Q: What surface does this antibody Fv cover on its target, a bacterial DUF2922 domain-containing protein?

The target sequence: MATTQTLQMSFINQAGTRTTISLDNPKDTLTEAEVVAAMDQIIAKNIFNTSGGDLVAKHSAQIIDRTVNVVFEQ

The starting Fv: VH: QVQLVQSGAEVKKPGASVKVSCKASGYYFILQSIHWVRQAPGQGLEWMGYIWDLYRTAKYNEKFRGKATMTSDTSASTAYMELSSLRSDDTAVYYCARLSDPSLAFAYWGQGTTVTVSS VL: DIVMTQSPSTLSASVGDRVTITCKASQDISNELAWYQQKPGKAPKLLISDATSLESGVPSRFSGSGSGTEFTLTISSLQPDDFATYFCQQGYSSSDTFGQGTKLEIK

Modelled complex:
Amino acid sequence: MATTQTLQMSFINQAGTRTTISLDNPKDTLTEAEVVAAMDQIIAKNIFNTSGGDLVAKHSAQIIDRTVNVVFEQ
Amino acid sequence: QVQLVQSGAEVKKPGASVKVSCKASGYYFILQSIHWVRQAPGQGLEWMGYIWDLYRTAKYNEKFRGKATMTSDTSASTAYMELSSLRSDDTAVYYCARLSDPSLAFAYWGQGTTVTVSS
Amino acid sequence: DIVMTQSPSTLSASVGDRVTITCKASQDISNELAWYQQKPGKAPKLLISDATSLESGVPSRFSGSGSGTEFTLTISSLQPDDFATYFCQQGYSSSDTFGQGTKLEIK
């Protein structure tokens, strides 16, 4: 059974629309505190150039689990 | 425990380049930026910029744009700073540092790497 | 860039003295100020974050105050270990800046 994970961190930009930053295959032991700290630093250091301007607030963060059950393979 | 361990001292001639490393441990490297701070002999601290492994993108203090190139290696949990076209006024101690969670102050510092540029 | 100006540049004091170092920001930085101690040949050590928050392991004789544009580091009773150079740093903007430093010397 092959399971992959993606961390998605969503922000609000100056235009009021959402910007999502993703990390594939985050560590299994990732904590809320680590994610929140990263999101706060992303906003404070403003490294991203978005079409809606600077990132100004956190919206949400989630881990997406994707499991592939192979029913046939040669 | 968070640790930042830098490469050893370098002596270079004018016109050469040098690449300083900063190996991180004790935290999730990809989610934290690594900052570089310069201190010339007898002088204060100057922020040079940062590299963020998540984006593989650096932000530079304009004073050091074109002089410094900041990169990272995710698998080695290591940040690098390369200084090009070295001059004698590039002689300094170069520190890597990481922000505290959540205060945005530099709680963690490498031991410093002395780069000496002389003919 | 936000310019950070420290005063004095050099301060001579005796063990047991109360000393005060001032840092002024060129614009309002709220409470986004840190204080560092640096001894010769060593990396800076964080003392205070967010203007007033004492870092773990830092002696209680160190305190910070201020907000906006003026900030103060105070050592209530100077000890031999406290003779060093002190820097302030703003973390308000995405481009950090340091004050020029205050050298605290024994007298």

A: It covers one face of a helix, a neighboring strand and nearby loops. Every structure and shift in binding described here is a computer prediction, not a measurement. Numbering runs sequentially along each chain. Binder residues are marked heavy or light, and unmarked numbered ones belong to the target.

Q: The starting design is the incumbent, the best so far. What does heavy Y55L do to it?

A: The tyrosine, in CDR-H2, rests against target Ile21 and Phe48. Predicted binding is about the same, so the incumbent stays. Leucine reaches both residues too, suggesting that a nonaromatic hydrophobe can cover this patch.

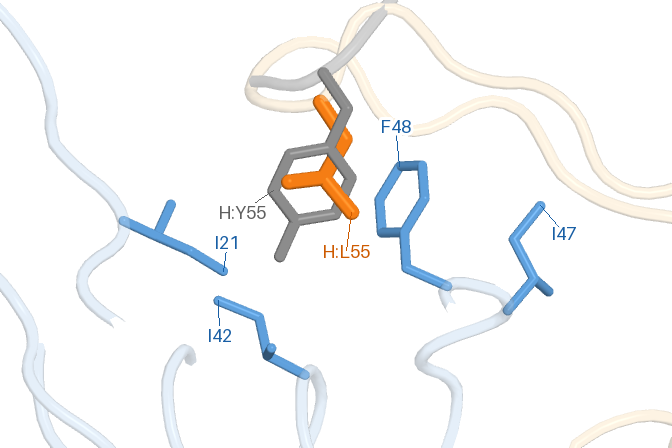
Heavy Y55L beside Ile21 and Phe48, with the old side chain gray, the new one orange and target residues blue. Throughout, dashed lines are the polar contacts of just the one model drawn; only those that persist from model to model count as bonds in the text.

Q: And heavy W52E, in the same loop?

A: The tryptophan lies on Gln41, Ile42 and Ile47. This change is predicted to impair binding severely, and the mutant cannot be placed reliably. A charged carboxylate is probably a poor substitute for a ring covering two isoleucines.

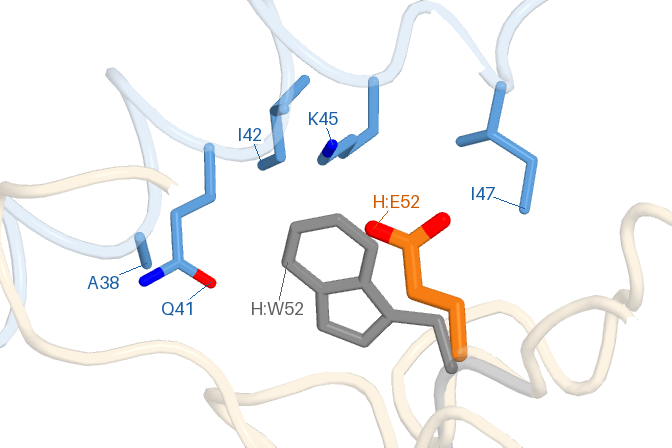
Heavy W52E, overlaid on the earlier pose, near Gln41, Ile42 and Ile47.

Q: What about heavy Y55M with heavy L99N?

A: The tyrosine meets Ile21 and Phe48, and the CDR-H3 leucine meets Gln41. The pair is strongly disfavored by the calculation and has no dependable pose. Lost hydrophobic contact may matter, but neither change can be blamed individually.

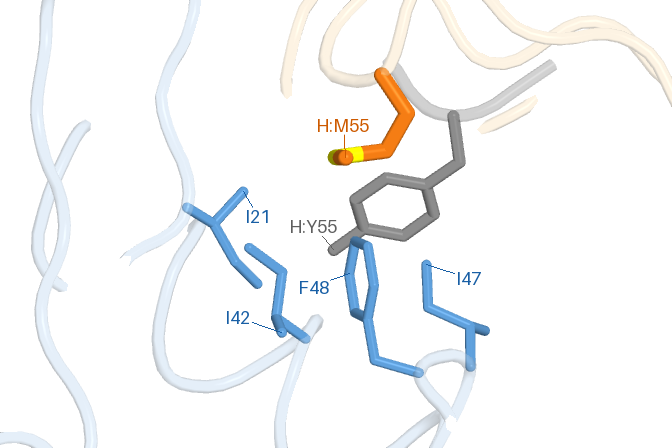
Heavy Y55M among Ile21, Ile42, Ile47 and Phe48.

Q: Suppose heavy Y55V comes with light D96E?

A: Besides that same tyrosine, this replaces the CDR-L3 aspartate that forms a salt bridge with Lys45. The mutant is expected to be a much weaker binder, and its placement is uncertain. Valine may be too short, or glutamate may hold its charge in the wrong spot.

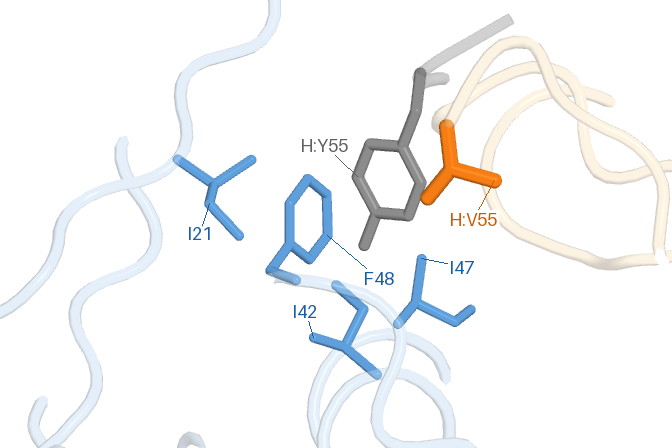
Heavy Y55V near Ile21 and Phe48.

Q: How do heavy K59E and heavy L99Y fare together?

A: The CDR-H2 lysine only grazes Lys45, while the leucine leans on Gln41. The result is a far poorer predicted binder, with no trustworthy contacts to read. Charge reversal, added bulk or both could be responsible.

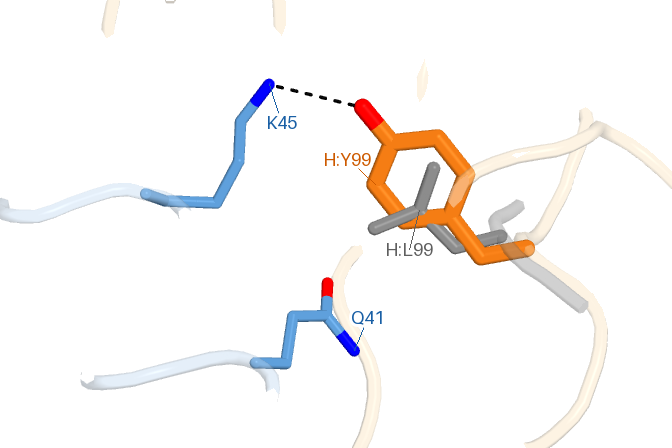
Heavy L99Y next to Gln41 and Lys45.

Q: What happens with light D96Y alone?

A: The aspartate pairs with Lys45. Replacing it is predicted to weaken binding greatly, and no clear pose emerges. The likely reason is that a bulky, neutral ring cannot balance the lysine's positive charge.

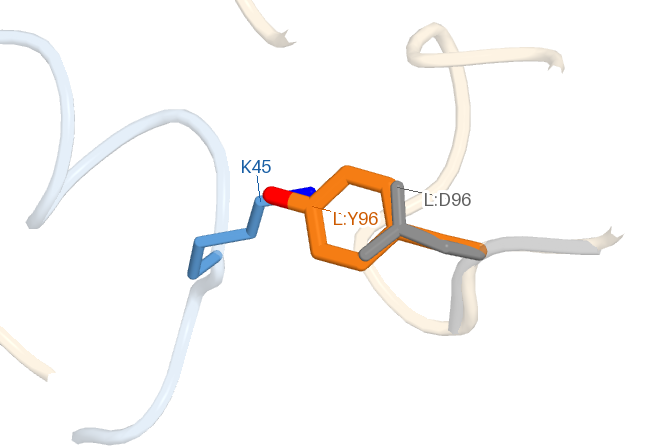
Light D96Y, overlaid on the earlier pose, beside Lys45.

Q: And heavy Y28E, in CDR-H1?

A: This tyrosine sits against Leu23, Lys27 and Leu30 and hydrogen-bonds to the Lys27 backbone. The calculation strongly disfavors the change and leaves the binding mode unresolved. Despite the nearby lysine, the site seems to need a ring over its leucines more than a negative charge.

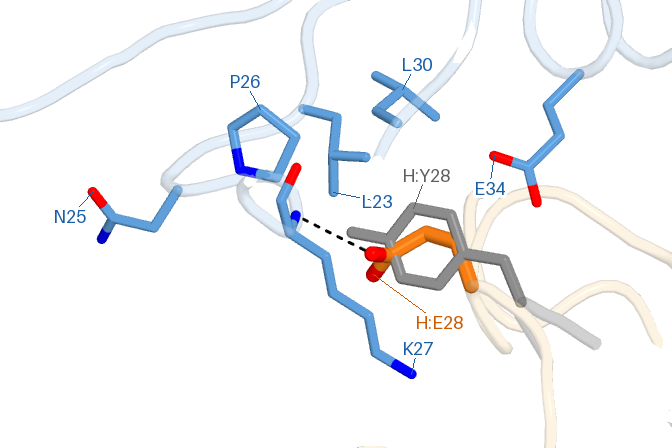
Heavy Y28E near Leu23, Lys27, Leu30 and Glu34.

Q: What about heavy D101L, in CDR-H3?

A: The aspartate touches Ala37 and hydrogen-bonds to Gln41. This change is predicted to improve binding, and the mutant becomes the incumbent. Leucine lies against both residues, plausibly suiting the helix face because it costs less to strip of water. Elsewhere, heavy Ser33 gains hydrogen bonds to Gln41 and heavy Leu99 reaches Lys45, while heavy Leu104 loses contact with Gln41.

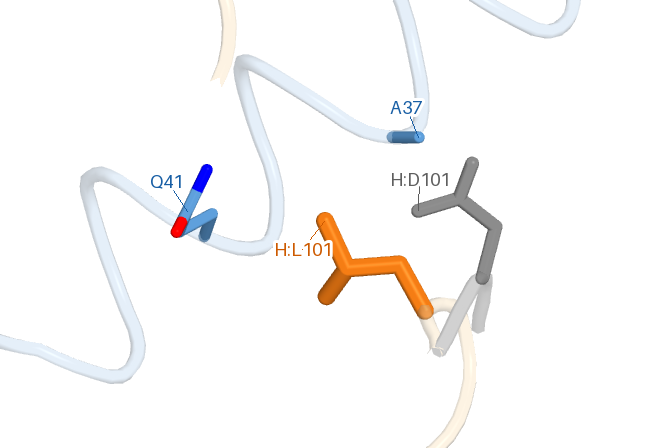
Heavy D101L beside Ala37 and Gln41.

Q: With that leucine carried forward, what does heavy S33K do?

A: The CDR-H1 serine makes those hydrogen bonds to Gln41. A much weaker binder is expected, with no reliable pose. Lysine is probably too long to preserve such a close polar contact.

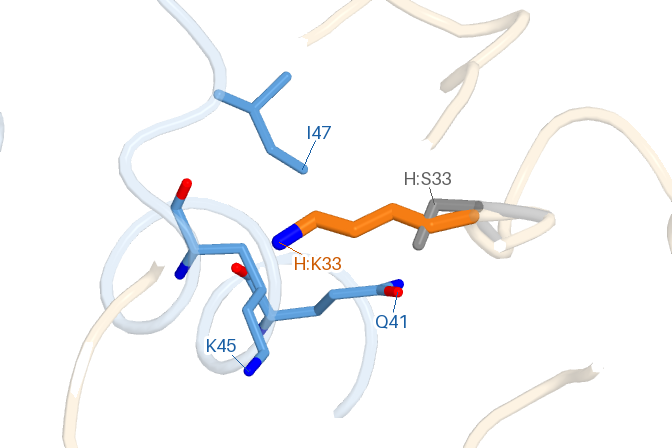
Heavy S33K, overlaid on the earlier pose, near Gln41, Lys45 and Ile47.

Q: And light G91Q?

A: This CDR-L3 glycine only brushes Lys45. The change is predicted to impair binding sharply, and the complex is left uncertain. Glutamine may crowd the space around the target lysine.

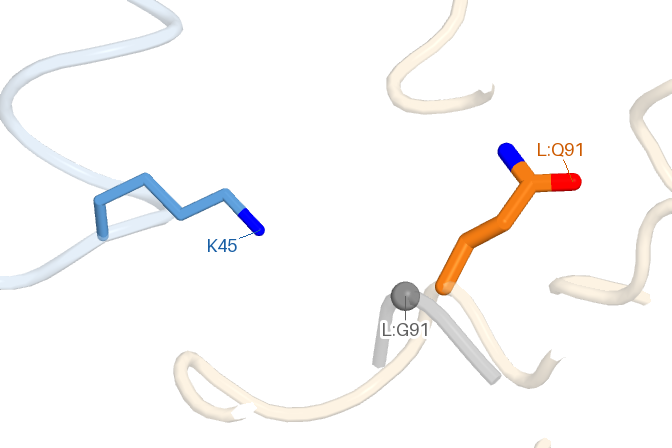
Light G91Q next to Lys45.

Q: What comes of pairing heavy Y28F with heavy Y50Q?

A: Heavy Tyr28 covers Leu23, Lys27 and Leu30 and hydrogen-bonds to the Lys27 backbone. Heavy Tyr50, in CDR-H2, lies along Lys45 and Ile47 and hydrogen-bonds to the Lys45 backbone. Together the changes are predicted to weaken binding greatly. Phenylalanine still meets Lys27 and Leu30, glutamine meets only Ile47, and both backbone bonds are gone. Heavy Ser33 also gives up one bond to Gln41, and heavy Leu99 no longer rests on that residue. The tyrosine hydroxyls may anchor the loops, though the pair does not show which matters more.

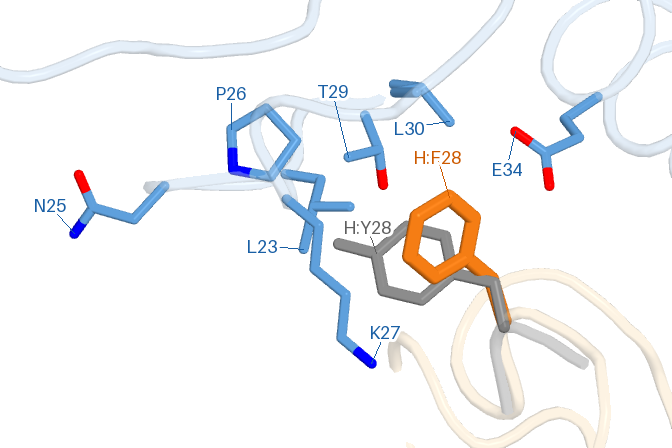
Heavy Y28F near Leu23, Lys27 and Leu30.

Q: What does heavy K59E do by itself?

A: In the incumbent, the lysine makes only glancing contact with Lys45 and Asn46. Even so, the mutant is a far poorer predicted binder and lacks a convincing pose. The contacts do not explain why. This change might account for the loss when it is paired with heavy L99Y, so that tyrosine remains unjudged.

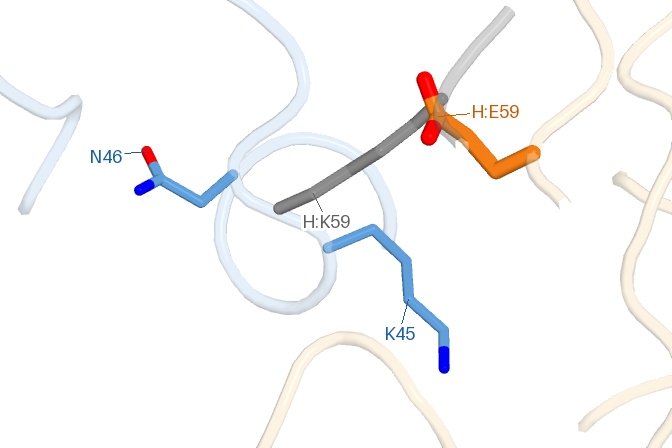
Heavy K59E near Lys45 and Asn46.

Q: How about heavy W52F with heavy Y55F?

A: The tryptophan covers Gln41, Ile42 and Ile47. The tyrosine now touches Ile21, Ser22 and Phe48 and hydrogen-bonds to the Ser22 backbone. The pair is favored by the calculation, and both changes pass into the incumbent. Heavy Phe52 keeps Ile42 and Ile47, while heavy Phe55 spans Ile21, Ile42, Ile47 and Phe48. Heavy Thr57 loses touch with Ile47. The two rings may fit this hydrophobic cluster more snugly, but neither can be credited alone.

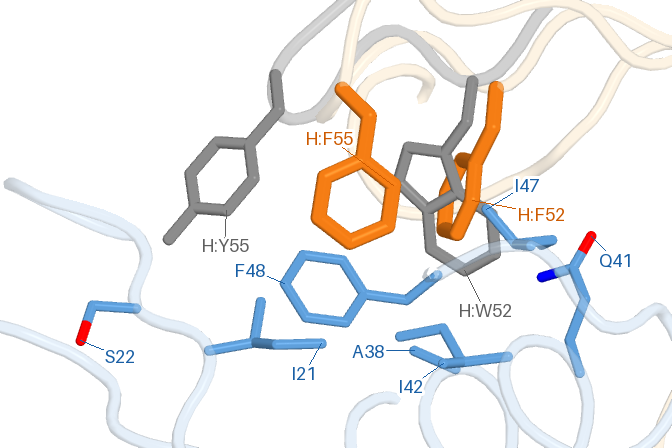
Heavy W52F and Y55F among Ile21, Ile42, Ile47 and Phe48.

Q: And heavy T57K, further along CDR-H2?

A: The threonine has no consistent contact with the target at this stage. Predicted binding hardly moves, so the incumbent stands. Lysine reaches Ile47 while heavy Phe52 lets go of it, so one contact may simply replace another.

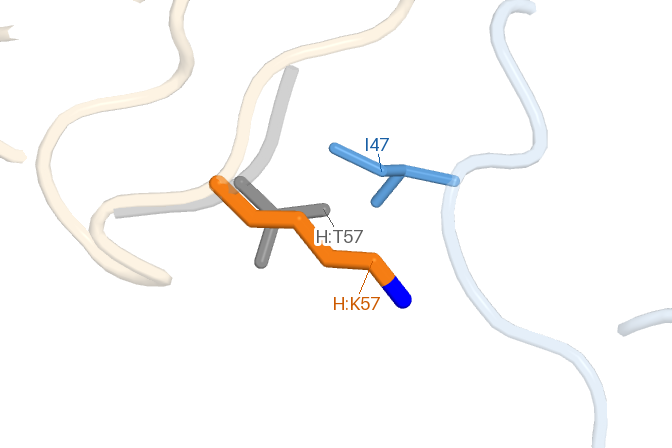
Heavy T57K beside Ile47.

Q: What does light G91S do?

A: Again the glycine is just within reach of Lys45. The calculation rates the mutant about level with the incumbent, and glycine stays. Serine likewise only skims the lysine. Set beside the glutamine result, this suggests room for a small side chain only.

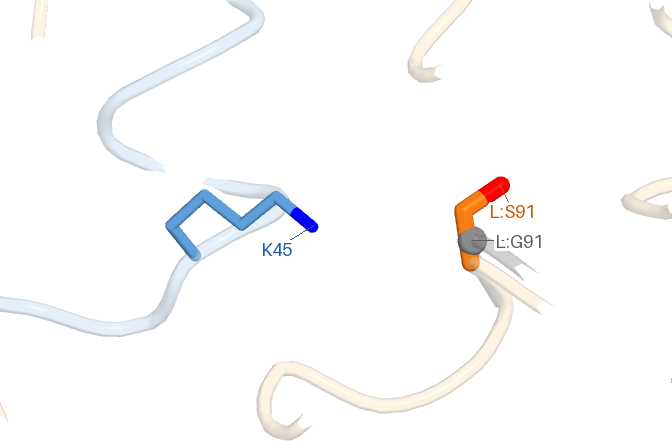
Light G91S next to Lys45.

Q: Suppose heavy Q32H is combined with heavy T57K?

A: The CDR-H1 glutamine has marginal contact with Gln41, and the threonine has no regular partner. This mutant is expected to be a stronger binder and takes over as incumbent. Histidine stays at the fringe of Gln41. Lysine rests on Ile47 and this time hydrogen-bonds to its backbone, while heavy Phe52 again loses that residue. Since the lysine alone is neutral, histidine appears to contribute, by itself or in combination, though its contacts do not show how.

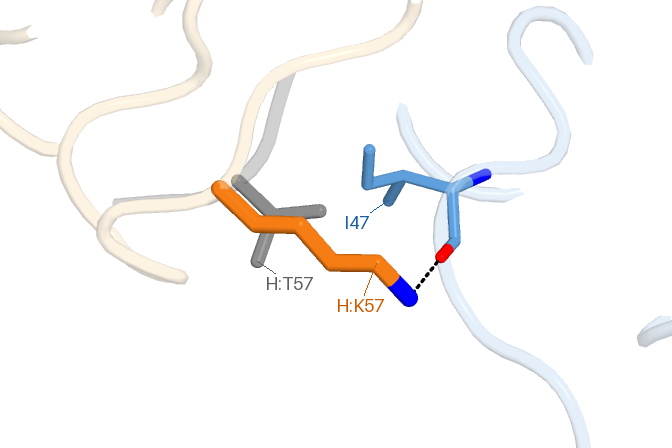
Heavy T57K next to Ile47.

Q: What about heavy F55Y, which restores the starting residue?

A: The phenylalanine touches Ile21, Ile42, Ile47 and Phe48. Adding the hydroxyl is predicted to strengthen binding, giving a new incumbent. Tyrosine keeps Ile21 and Phe48 and regains the hydrogen bond to the Ser22 backbone. Heavy Phe52 picks up Ile47 and Phe48 and heavy Leu31 meets Leu23, although heavy Lys57 loses its backbone bond. The rings seem to divide the patch more effectively. Because leucine matches tyrosine in the starting design, the hydroxyl's value probably depends on its neighbors.

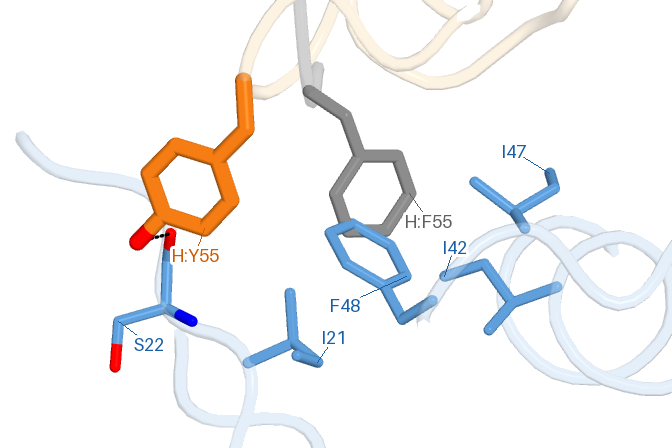
Heavy F55Y near Ile21, Ser22 and Phe48.

Q: Which design is best overall?

A: This last incumbent, which carries heavy Q32H, W52F, T57K and D101L with an unchanged light chain. It is a far better predicted binder than the start, and its interface is modelled with confidence.

The final Fv: VH: QVQLVQSGAEVKKPGASVKVSCKASGYYFILHSIHWVRQAPGQGLEWMGYIFDLYRKAKYNEKFRGKATMTSDTSASTAYMELSSLRSDDTAVYYCARLSLPSLAFAYWGQGTTVTVSS VL: DIVMTQSPSTLSASVGDRVTITCKASQDISNELAWYQQKPGKAPKLLISDATSLESGVPSRFSGSGSGTEFTLTISSLQPDDFATYFCQQGYSSSDTFGQGTKLEIK

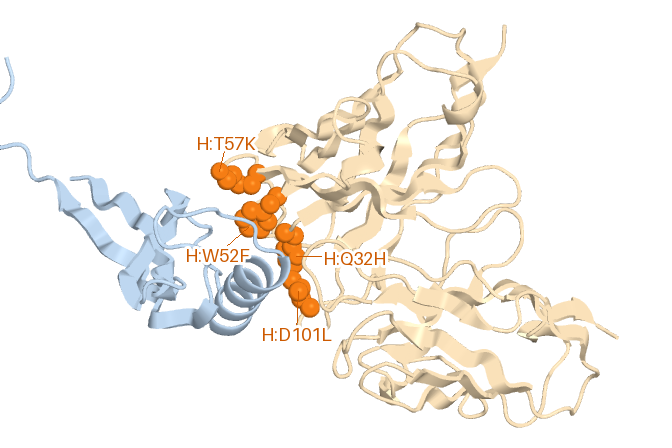
The final complex, with the target pale blue, the binder pale orange and side chains that differ from the start as orange spheres.

Q: What does this target want from a binder?

A: The predictions favor hydrophobic cover over Ile21, Ile42, Ile47 and Phe48, best supplied here by phenylalanine at heavy 52 and tyrosine at heavy 55. Lysine at heavy 57 joins them, and is favored in company with histidine at heavy 32. Tyrosines at heavy 28 and 50 combine ring contacts with hydrogen bonds to the target backbone. Along the helix, the favored arrangement has leucines at heavy 99 and 101, a small polar serine at heavy 33 for Gln41, and aspartate at light 96 for Lys45.

The calculation disfavors glutamate in place of the rings at heavy 28 and 52, long side chains at heavy 33 and light 91, and trading the salt bridge for a neutral ring. It also disfavors reversing the charge at heavy 59, so a position with little contact is not necessarily free to change.